# What Makes an Antibody Design Better Against Ribosomal Protein bL9

The target is the bacterial large ribosomal subunit protein bL9: MAQAILLKDVEALGAAGEAVDVSPGYLRNYLLPRKLAQPATRASLEEAQRRREAAERAAREAAERAEETAALLGKTVLTIQHRAGEDGKLFGSVTNAEIAEAITAARGLRIDRKKIRLPDPIREIGTYMVEVELSGGATARVKTIVAEAK

Starting antibody, each chain numbered sequentially: VH: EVQLVESGGGVVQPGGSLRLSCAASGFPVNKYMMHWVRQAPGKGLEWVSVILGSSYTVYYADSVKGRFSISRDDSKNSLYLQMNSLRTEDTALYYCAKEPQEFDSDDDDQEDGMAVWGQGTTVTVSS VL: QSVLTQPPSASGTPGQRVTISCSGSSSDLSVVDVNWYQQLPGTAPKLLIYSNDKRPSGVPDRFSGSKSGTSASLAISGLQSEDEADYYCAAPDDSNQQVFGGGTKLTVL

The predicted pose of the binder on its target:
Amino acid sequence: MAQAILLKDVEALGAAGEAVDVSPGYLRNYLLPRKLAQPATRASLEEAQRRREAAERAAREAAERAEETAALLGKTVLTIQHRAGEDGKLFGSVTNAEIAEAITAARGLRIDRKKIRLPDPIREIGTYMVEVELSGGATARVKTIVAEAK
Amino acid sequence: EVQLVESGGGVVQPGGSLRLSCAASGFPVNKYMMHWVRQAPGKGLEWVSVILGSSYTVYYADSVKGRFSISRDDSKNSLYLQMNSLRTEDTALYYCAKEPQEFDSDDDDQEDGMAVWGQGTTVTVSS
Amino acid sequence: QSVLTQPPSASGTPGQRVTISCSGSSSDLSVVDVNWYQQLPGTAPKLLIYSNDKRPSGVPDRFSGSKSGTSASLAISGLQSEDEADYYCAAPDDSNQQVFGGGTKLTVL
């Protein structure tokens, strides 16, 4: 195996700037002639190592923040008020955008509304457990009370 | 130009009622979180209430729950604060404030906080 | 209910760097975003920092925010006489309410 630093993103191999282990023939006959990689040097390998270690630290920190966010949301109770008929049906609905706004108002957290798992808008008064996707595959369940607006 | 103008302040006795108005211009009031914040003479800021842009959802500070009611009138593009059972400790300059982000925005640049404030209207509760 | 604690006063001379702290009584401050407001004498508050460390358009880059653990900090570099004002931190609490700190009066000597 030969070590090289990619100059461009190469599908199934890696991103620009990454150090990769490839066969000497693949490097010599494909990657080098097409300017997709260069042979690794001690300096370029050390830089690639530092970049990888920085990315690993960033990922650990993001996962820790996501766990803290999930814990905060898990103890959060949202109350969303909507106009409703006497039968408890809403005039309109509660959408993922409304839940995102309520989370921001309650906790100051900016959640992408597309990460709020609400396949159908809520159309009735009631209590709902709403799943929120967070970074790193973490999820939270937020207790959401939909009540009649007074 | 985005602008907020409060009105309706005055002098009332304890137990009285007063309705504050906040006229908005340059944006539709029903698209944004809108707040009331007050400041007693010589004191700091105290958050009072918020109404969400997406619905009729409202939240209140514990000190005003059950006595104050926030609302808006989309046709007049205005925010209101109905204050009942007023107490001397409700004496303050009352501001309305706007958050910058529409509730239904897909914009990646999500600004936050109370970005636009009015000049305030004074409420005095004294016997 | 959460409490945000700020020093009641701070001071500095023109050109100096000053910091204003904001500490929470709840561990949730490590997760929730902190905003900062400037209030010049006789005026309405102005949003200075949002989301811990971001500046709205029109706020000079000599204002910066940071957060570590349950403590947030506002830093003002290159202090100017017009920075003499009251400064408030703000964050949501456990009860779906906003909370302001008690405020810090900054005096420019």

The structures and every effect on binding described here are computed, plausible guesses from a prediction model rather than laboratory measurements.

## Heavy-chain alanine in place of Ser54 and phenylalanine in place of Tyr59

Both edits sit in CDR-H2. Does removing these two hydroxyl groups help or hurt the starting design?

Result: This candidate is predicted to bind worse than the starting design, which stays the best design so far. Ser54 lies against target Glu98 and hydrogen-bonds to Glu101 through both its side chain and its backbone; Ala54 only grazes the two glutamates. Tyr59 loses its side-chain hydrogen bond to the backbone of target Thr79. The likely reason is the lost polar groups, though the edits are not separated.

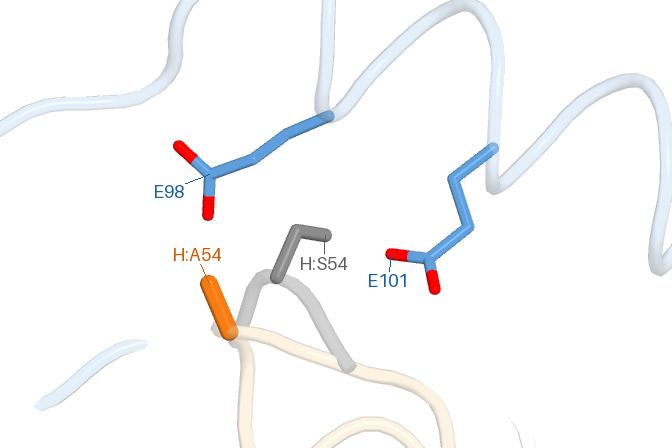
Alanine in place of heavy-chain Ser54, near target Glu98 and Glu101, with the old side chain in gray, the new one in orange and target residues in blue. The close-ups each come from a single predicted structure, whose polar contacts are dashed; some don't hold up in repeat predictions, and the text doesn't count them.

## Heavy-chain leucine in place of Tyr59 and glycine in place of Asp104

One edit returns to CDR-H2, and the other is in CDR-H3. What does the pair do?

Result: The predicted effect is close to neutral, so neither edit is carried forward. Leu59 gives up the hydrogen bond to the backbone of target Thr79 and only brushes Ala105. Asp104 had little contact to lose. Elsewhere, heavy-chain Phe103 now rests against Ala97 and Glu98, and light-chain Asn96 hydrogen-bonds to Arg107, while light-chain Val32 leaves Arg107. Those gains may offset the losses.

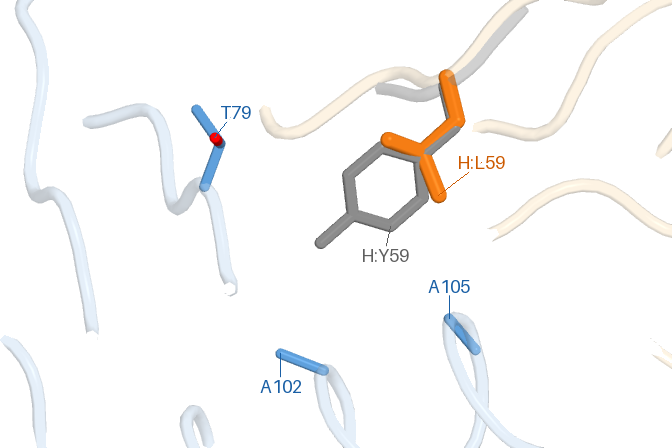
Leucine in place of heavy-chain Tyr59, with target Thr79, Ala102 and Ala105.

## Heavy-chain glycine in place of Tyr56 and light-chain asparagine in place of Gln98

The first edit strips a large aromatic side chain from CDR-H2; the second shortens one in CDR-L3. How does the candidate compare?

Result: It ranks about level with the best design so far, which is kept. That is surprising, because Tyr56 hydrogen-bonds to target Arg83 and lies against both Arg83 and Ala149, whereas Gly56 has only slight contact with Gln81. Light-chain Gln98 contributes little before the edit, and Asn98 nothing lasting after it. New contacts from heavy-chain Thr57 to Gln81, Phe103 to Ala97 and Gln110 to Arg110 may compensate.

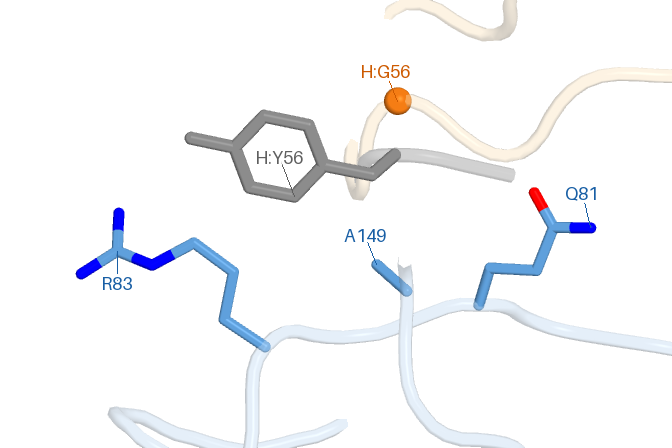
Glycine in place of heavy-chain Tyr56, with target Gln81, Arg83 and Ala149.

## Light-chain isoleucine in place of Asp33 and glutamine in place of Asn96

Here a charged residue in CDR-L1 becomes greasy, and a CDR-L3 amide side chain grows longer. Is that a good trade?

Result: The candidate is expected to be a stronger binder and becomes the best design so far, so Ile33 and Gln96 are both carried forward. Asp33 makes only slight contact with target Gly108, while Ile33 settles against it. Gln96 keeps Asn96's contact with Ala106 but, in this model, not its side-chain hydrogen bond to the backbone of Val77. A greasy side chain probably suits the surface at Gly108 better than a charge, but the share owed to each edit is unknown.

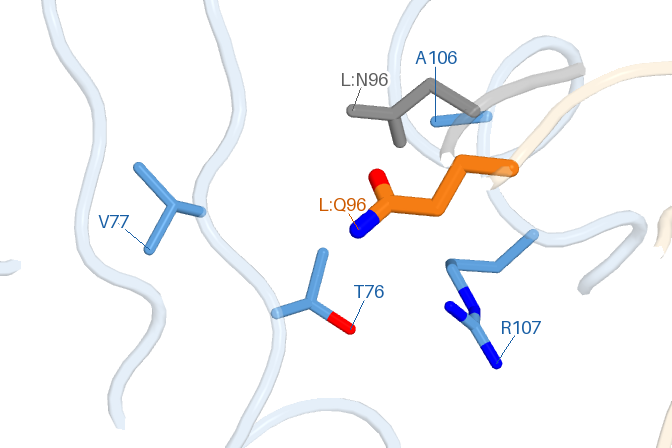
Glutamine in place of light-chain Asn96, with target Thr76, Val77, Ala106 and Arg107.

## Light-chain isoleucine in place of Val32 and valine in place of Pro92

Both edits exchange one greasy residue for another, in CDR-L1 and CDR-L3. Can such modest changes matter?

Result: This candidate ranks higher than the best design so far and replaces it, carrying Ile32 and Val92 forward. Val32 touches target Arg107; the larger Ile32 rests against Gly108 instead. Val92 keeps Pro92's contacts with Arg107 and Gly108. Heavy-chain Phe103 also reaches Glu98 and light-chain Val31 reaches Arg65, although heavy-chain Tyr59 loses its bond to the backbone of Thr79. Better greasy contact around Gly108 is a plausible reason.

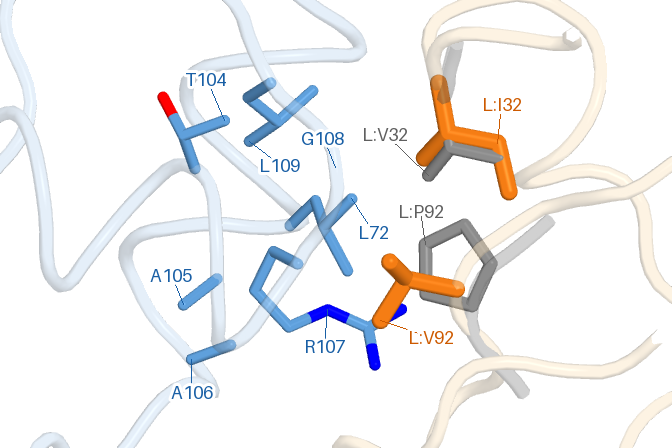
Valine in place of light-chain Pro92 and isoleucine in place of Val32, with target residues including Leu72, Ala106, Arg107 and Gly108.

## Light-chain asparagine in place of Asp28 and threonine in place of Asp94

Each edit removes a negative charge, one from CDR-L1 and one from CDR-L3. Are those charges needed?

Result: The predicted effect is negative, and the best design so far stands. The listed contacts do not change: residue 28 still lies against target Leu72, and residue 94 still hydrogen-bonds to Arg107 through its backbone. What disappears is charge near the basic residues Lys75 and Arg107, which may account for the drop.

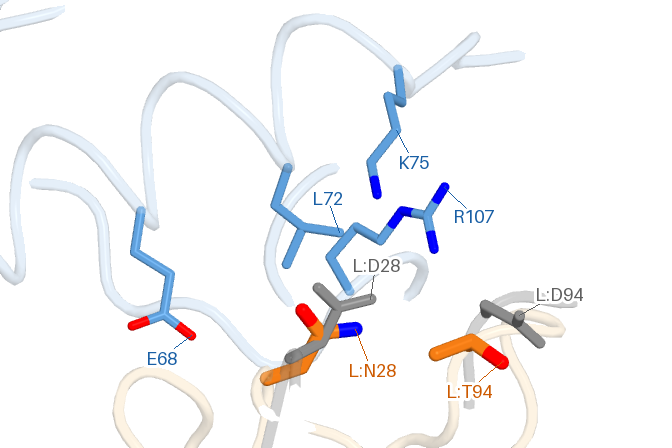
Asparagine in place of light-chain Asp28 and threonine in place of Asp94, with target Glu68, Leu72, Lys75 and Arg107.

## Heavy-chain threonine in place of Ser54 and light-chain phenylalanine in place of Val31

Threonine keeps a hydroxyl in CDR-H2, while phenylalanine adds bulk to CDR-L1. What follows?

Result: The candidate is predicted to bind more weakly, and neither edit is kept. Thr54 retains the contacts with target Glu98 and Glu101, including both hydrogen bonds. Phe31, however, has no lasting contact, where Val31 touches Arg65, Glu68 and Leu109. Light-chain Ile32 shifts towards Glu68 and Leu72, and heavy-chain Asp112 loses its salt bridge with Arg110. The large ring may fit poorly at position 31, but the paired edits leave this unproven.

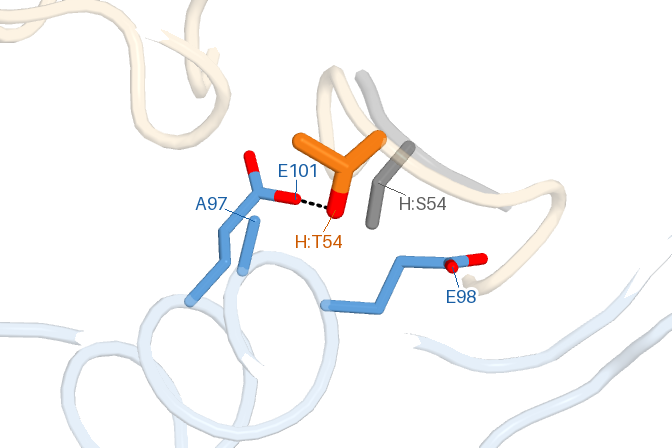
Threonine in place of heavy-chain Ser54, with target Ala97, Glu98 and Glu101.

## Heavy-chain lysine in place of Thr57 and tyrosine in place of Val58

These neighbouring CDR-H2 edits both install much larger side chains. Is there space for them?

Result: This candidate ranks far lower than the best design so far, which is unchanged. The model no longer places the antibody on the target with confidence, so no new contacts can be read. Before the edits, Thr57 hydrogen-bonds through its side chain to the backbone of target Gln81, and Val58 lightly touches the same residue. Excess bulk beside this strand is a reasonable suspicion.

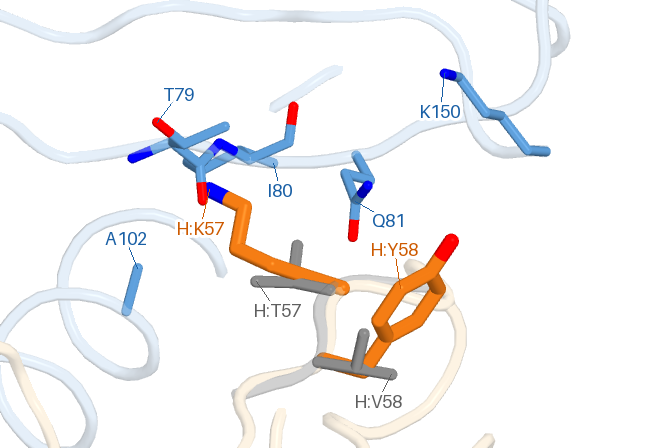
Lysine in place of heavy-chain Thr57 and tyrosine in place of Val58, laid onto the earlier design's pose near target Thr79, Ile80, Gln81, Ala102 and Lys150.

## Heavy-chain tyrosine in place of Phe103 and light-chain tyrosine in place of Ile32

A hydroxyl is added to a ring in CDR-H3, and a ring replaces a smaller greasy chain in CDR-L1. How does the interface respond?

Result: The candidate is expected to be a much weaker binder, and both edits are dropped. Tyr103 keeps contact with target Glu101 but exchanges Glu98 for Ala97. Light-chain Tyr32 leaves Gly108 for Leu72, and neighbouring Val31 loses Arg65 and Leu109. The bulkier, more polar ring at light-chain position 32 may disturb this patch, though the two edits cannot be told apart.

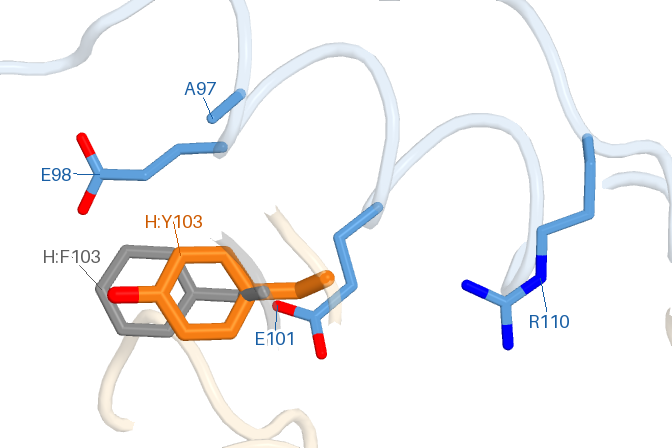
Tyrosine in place of heavy-chain Phe103, with target Ala97, Glu98, Glu101 and Arg110.

## Heavy-chain histidine in place of Phe103 and asparagine in place of Asp108

Both edits are in CDR-H3. Does the loop tolerate a more polar ring together with the loss of a charge?

Result: There is no clear predicted difference, and the best design so far remains in place. His103 still rests against target Glu101 but gives up Glu98. Residue 108 grazes Lys114 before and after. Heavy-chain Tyr59 regains its hydrogen bond to the backbone of Thr79. Keeping a ring against Glu101 may be enough here.

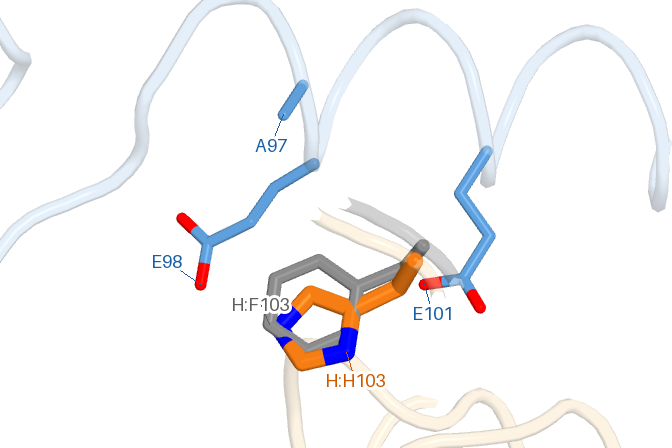
Histidine in place of heavy-chain Phe103, with target Ala97, Glu98 and Glu101.

## Heavy-chain histidine in place of Leu52 and glutamine in place of Ser105

The first edit puts a polar ring in CDR-H2, and the second lengthens a CDR-H3 side chain. Does the antibody keep its place?

Result: It is predicted to bind far worse, and the model finds no dependable placement. Neither edit goes forward. Leu52 rests against target Glu101, Ala102 and Ala105, whereas Ser105 only grazes Arg113. Histidine is probably a poorer partner than leucine for the two alanines, but the pairing leaves some doubt.

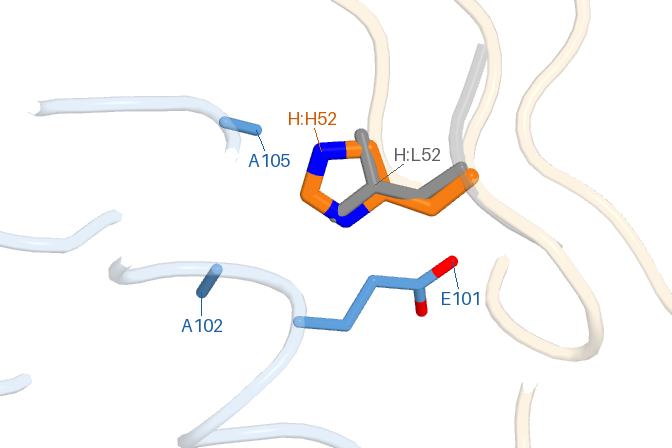
Histidine in place of heavy-chain Leu52, with target Glu101, Ala102 and Ala105.

## Heavy-chain proline in place of Ser54 and light-chain asparagine in place of Asp93

Proline stiffens CDR-H2, and asparagine removes a charge from CDR-L3. What is the combined effect?

Result: The predicted effect is strongly negative, so the best design so far is retained. Pro54 loses both hydrogen bonds to target Glu101 and the contact with Glu98. Light-chain residue 93 has only slight contact throughout. Heavy-chain Asp104 also loses its backbone hydrogen bond to Arg113, and light-chain Ser30 its bond to Glu68. Proline has no hydroxyl and a constrained backbone, which plausibly explains the losses at position 54.

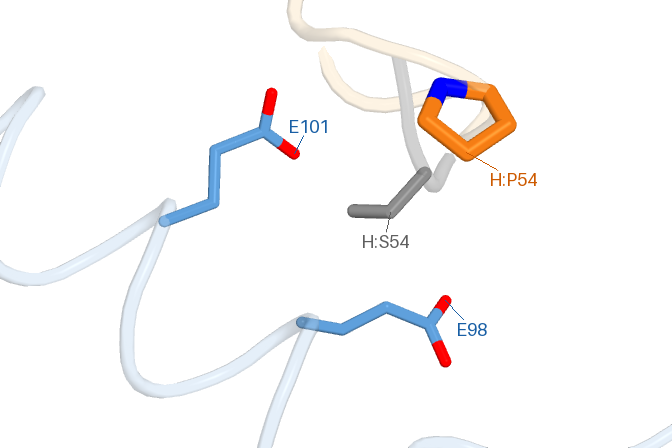
Proline in place of heavy-chain Ser54, with target Glu98 and Glu101.

## Heavy-chain threonine in place of Val58 and light-chain glycine in place of Ile33

One edit makes a CDR-H2 residue more polar; the other deletes a CDR-L1 side chain. Which way does the design move?

Result: It ranks lower, and both edits are left behind. Residue 58 grazes target Gln81 either way. Ile33 lies against Gly108 and pairs with it backbone to backbone, while Gly33 makes only slight contact. The salt bridge from heavy-chain Asp112 to Arg110 is lost too. With no side chain, glycine cannot supply isoleucine's greasy contact, a likely part of the decline.

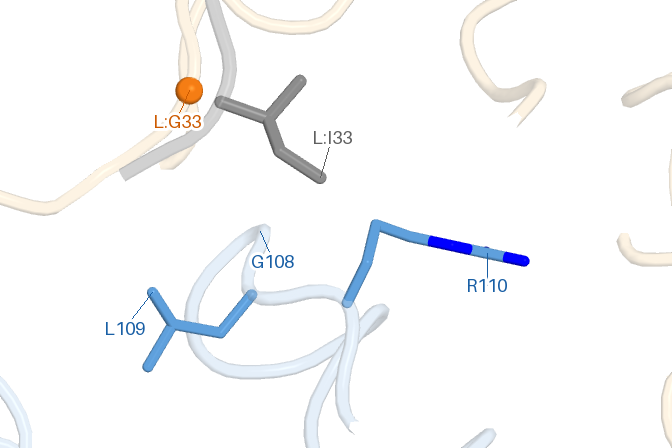
Glycine in place of light-chain Ile33, with target Gly108, Leu109 and Arg110.

## Heavy-chain threonine in place of Ser55 and light-chain aspartate in place of Val92

CDR-H2 gains a methyl group, and CDR-L3 gains a negative charge. Is either welcome?

Result: The candidate is predicted to bind much more weakly, leaving the best design so far as it was. The contacts at the edited positions do not explain this. Thr55 gains contact with target Ile80 and Glu98, and Asp92 stays against Arg107 while its side chain hydrogen-bonds to the backbone of Gly108. Elsewhere, heavy-chain Phe103 leaves Glu98 and light-chain Ser51 loses its bond to Arg110.

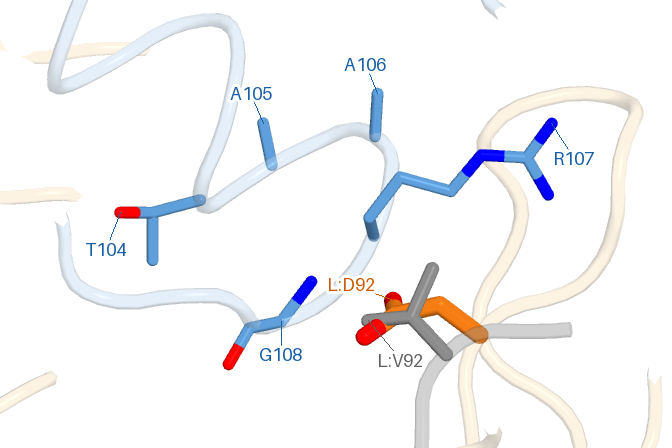
Aspartate in place of light-chain Val92, with target Thr104, Ala105, Ala106, Arg107 and Gly108.

## Heavy-chain serine in place of Asp112 and light-chain methionine in place of Ile32

The first edit removes a CDR-H3 charge, and the second puts a flexible side chain in CDR-L1. Can the interface absorb both?

Result: This candidate is expected to be a weaker binder, and it is not adopted. Asp112 forms a salt bridge with target Arg110; uncharged Ser112 cannot, and merely grazes Gly108. Met32 has no lasting contact, whereas Ile32 rests against Gly108. The missing charge pair is a sensible partial reason, but the edits are not isolated.

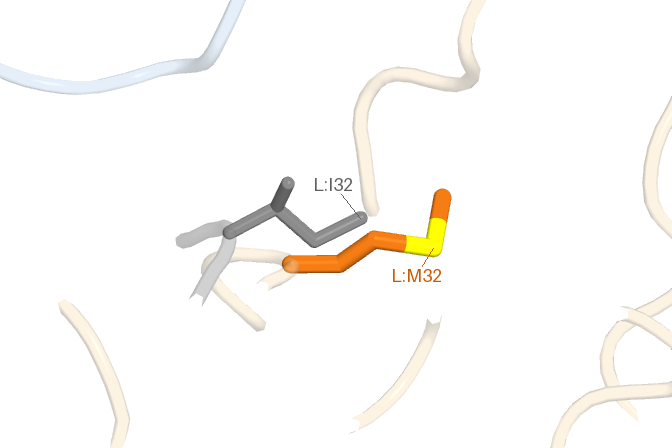
Methionine in place of light-chain Ile32, with the old binder laid onto the new pose and no target residue close enough to be drawn.

## Light-chain tyrosine in place of Asp94 and tryptophan in place of Gln96

Both edits bring large aromatic rings into CDR-L3. Does more surface mean a better fit?

Result: The candidate ranks lower than the best design so far, which is kept. Tyr94 gains contact with target Lys75 and Arg107 and keeps its backbone hydrogen bond to Arg107. Trp96 stays against Ala106 and reaches Leu78, but loses the side-chain hydrogen bond that Gln96 now makes to the backbone of Val77. Added contact may not repay the lost charge and amide.

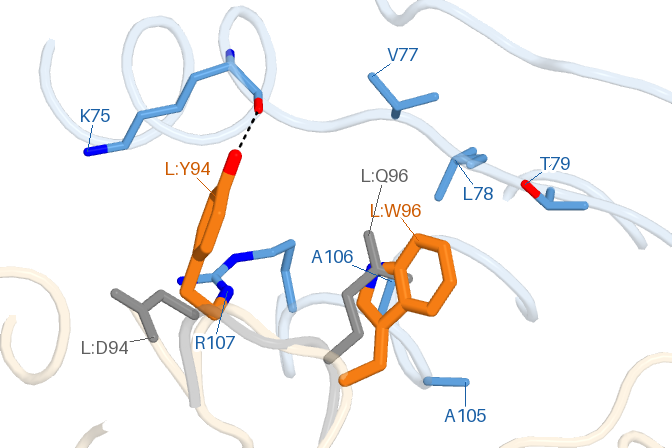
Tryptophan in place of light-chain Gln96 and tyrosine in place of Asp94, with target residues including Lys75, Val77, Leu78, Ala106 and Arg107.

## Heavy-chain tyrosine in place of Phe103 and light-chain glycine in place of Asp28

Tyrosine appears again in CDR-H3, now beside a CDR-L1 edit that removes a charged side chain. How does this pairing fare?

Result: It is predicted to bind worse, and the best design so far is unchanged. Tyr103 again exchanges target Glu98 for Ala97 while keeping Glu101. Gly28 loses Asp28's contact with Leu72, and the salt bridge from heavy-chain Asp112 to Arg110 disappears. Losing the acidic side chain at position 28 may contribute, but the tyrosine cannot be ruled out.

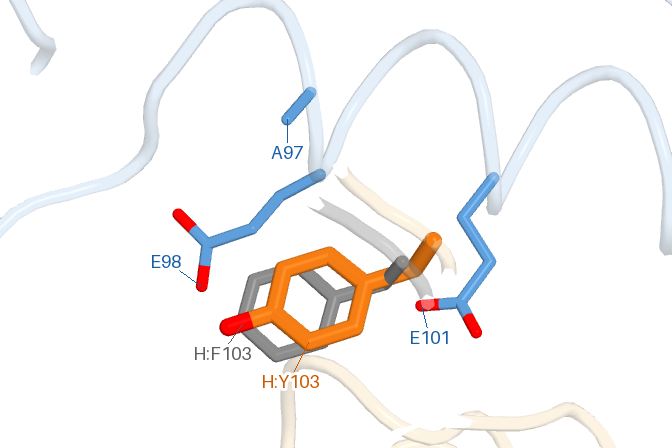
Tyrosine in place of heavy-chain Phe103, with target Ala97, Glu98 and Glu101.

## The overall best design

Which design finishes on top? It is the one carrying four light-chain edits: Ile32, Ile33, Val92 and Gln96. It is predicted to bind far better than the starting design, and its modelled interface is confident.

Final sequence: VH: EVQLVESGGGVVQPGGSLRLSCAASGFPVNKYMMHWVRQAPGKGLEWVSVILGSSYTVYYADSVKGRFSISRDDSKNSLYLQMNSLRTEDTALYYCAKEPQEFDSDDDDQEDGMAVWGQGTTVTVSS VL: QSVLTQPPSASGTPGQRVTISCSGSSSDLSVIIVNWYQQLPGTAPKLLIYSNDKRPSGVPDRFSGSKSGTSASLAISGLQSEDEADYYCAAVDDSQQQVFGGGTKLTVL

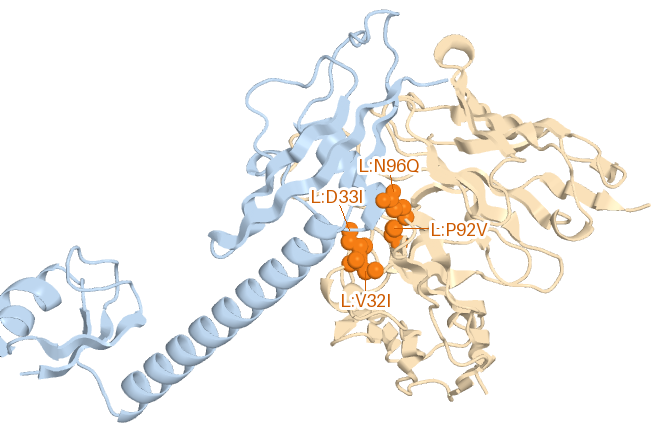
The whole final complex, with the target in pale blue, the binder in pale orange and the side chains that differ from the start as orange spheres.

## What this target wants from a binder

What do the predictions favor? On the light chain, they favor compact greasy side chains around target Gly108: isoleucine at 32 and 33, and valine at 92. Tyrosine or methionine at 32, glycine at 33 and aspartate at 92 all appear in lower-ranked candidates. Valine at 31 looks safer than phenylalanine, and glutamine at 96 safer than tryptophan. Aspartates at 28 and 94 seem worth keeping near basic Lys75 and Arg107.

On the heavy chain, Ser54 serves target Glu98 and Glu101; alanine, threonine and proline there all accompany weaker predictions. Leu52 offers a greasy face to the helix alanines, Thr57 and Val58 are best kept small, and Asp112 supplies a negative charge for Arg110.

Some positions look more forgiving. Leucine at heavy-chain 59, glycine at 56 and histidine at 103 each appear without a clear change, whereas tyrosine at 103 appears only in weaker candidates. Because every candidate combines two edits, these lessons are leads to test singly, not settled rules.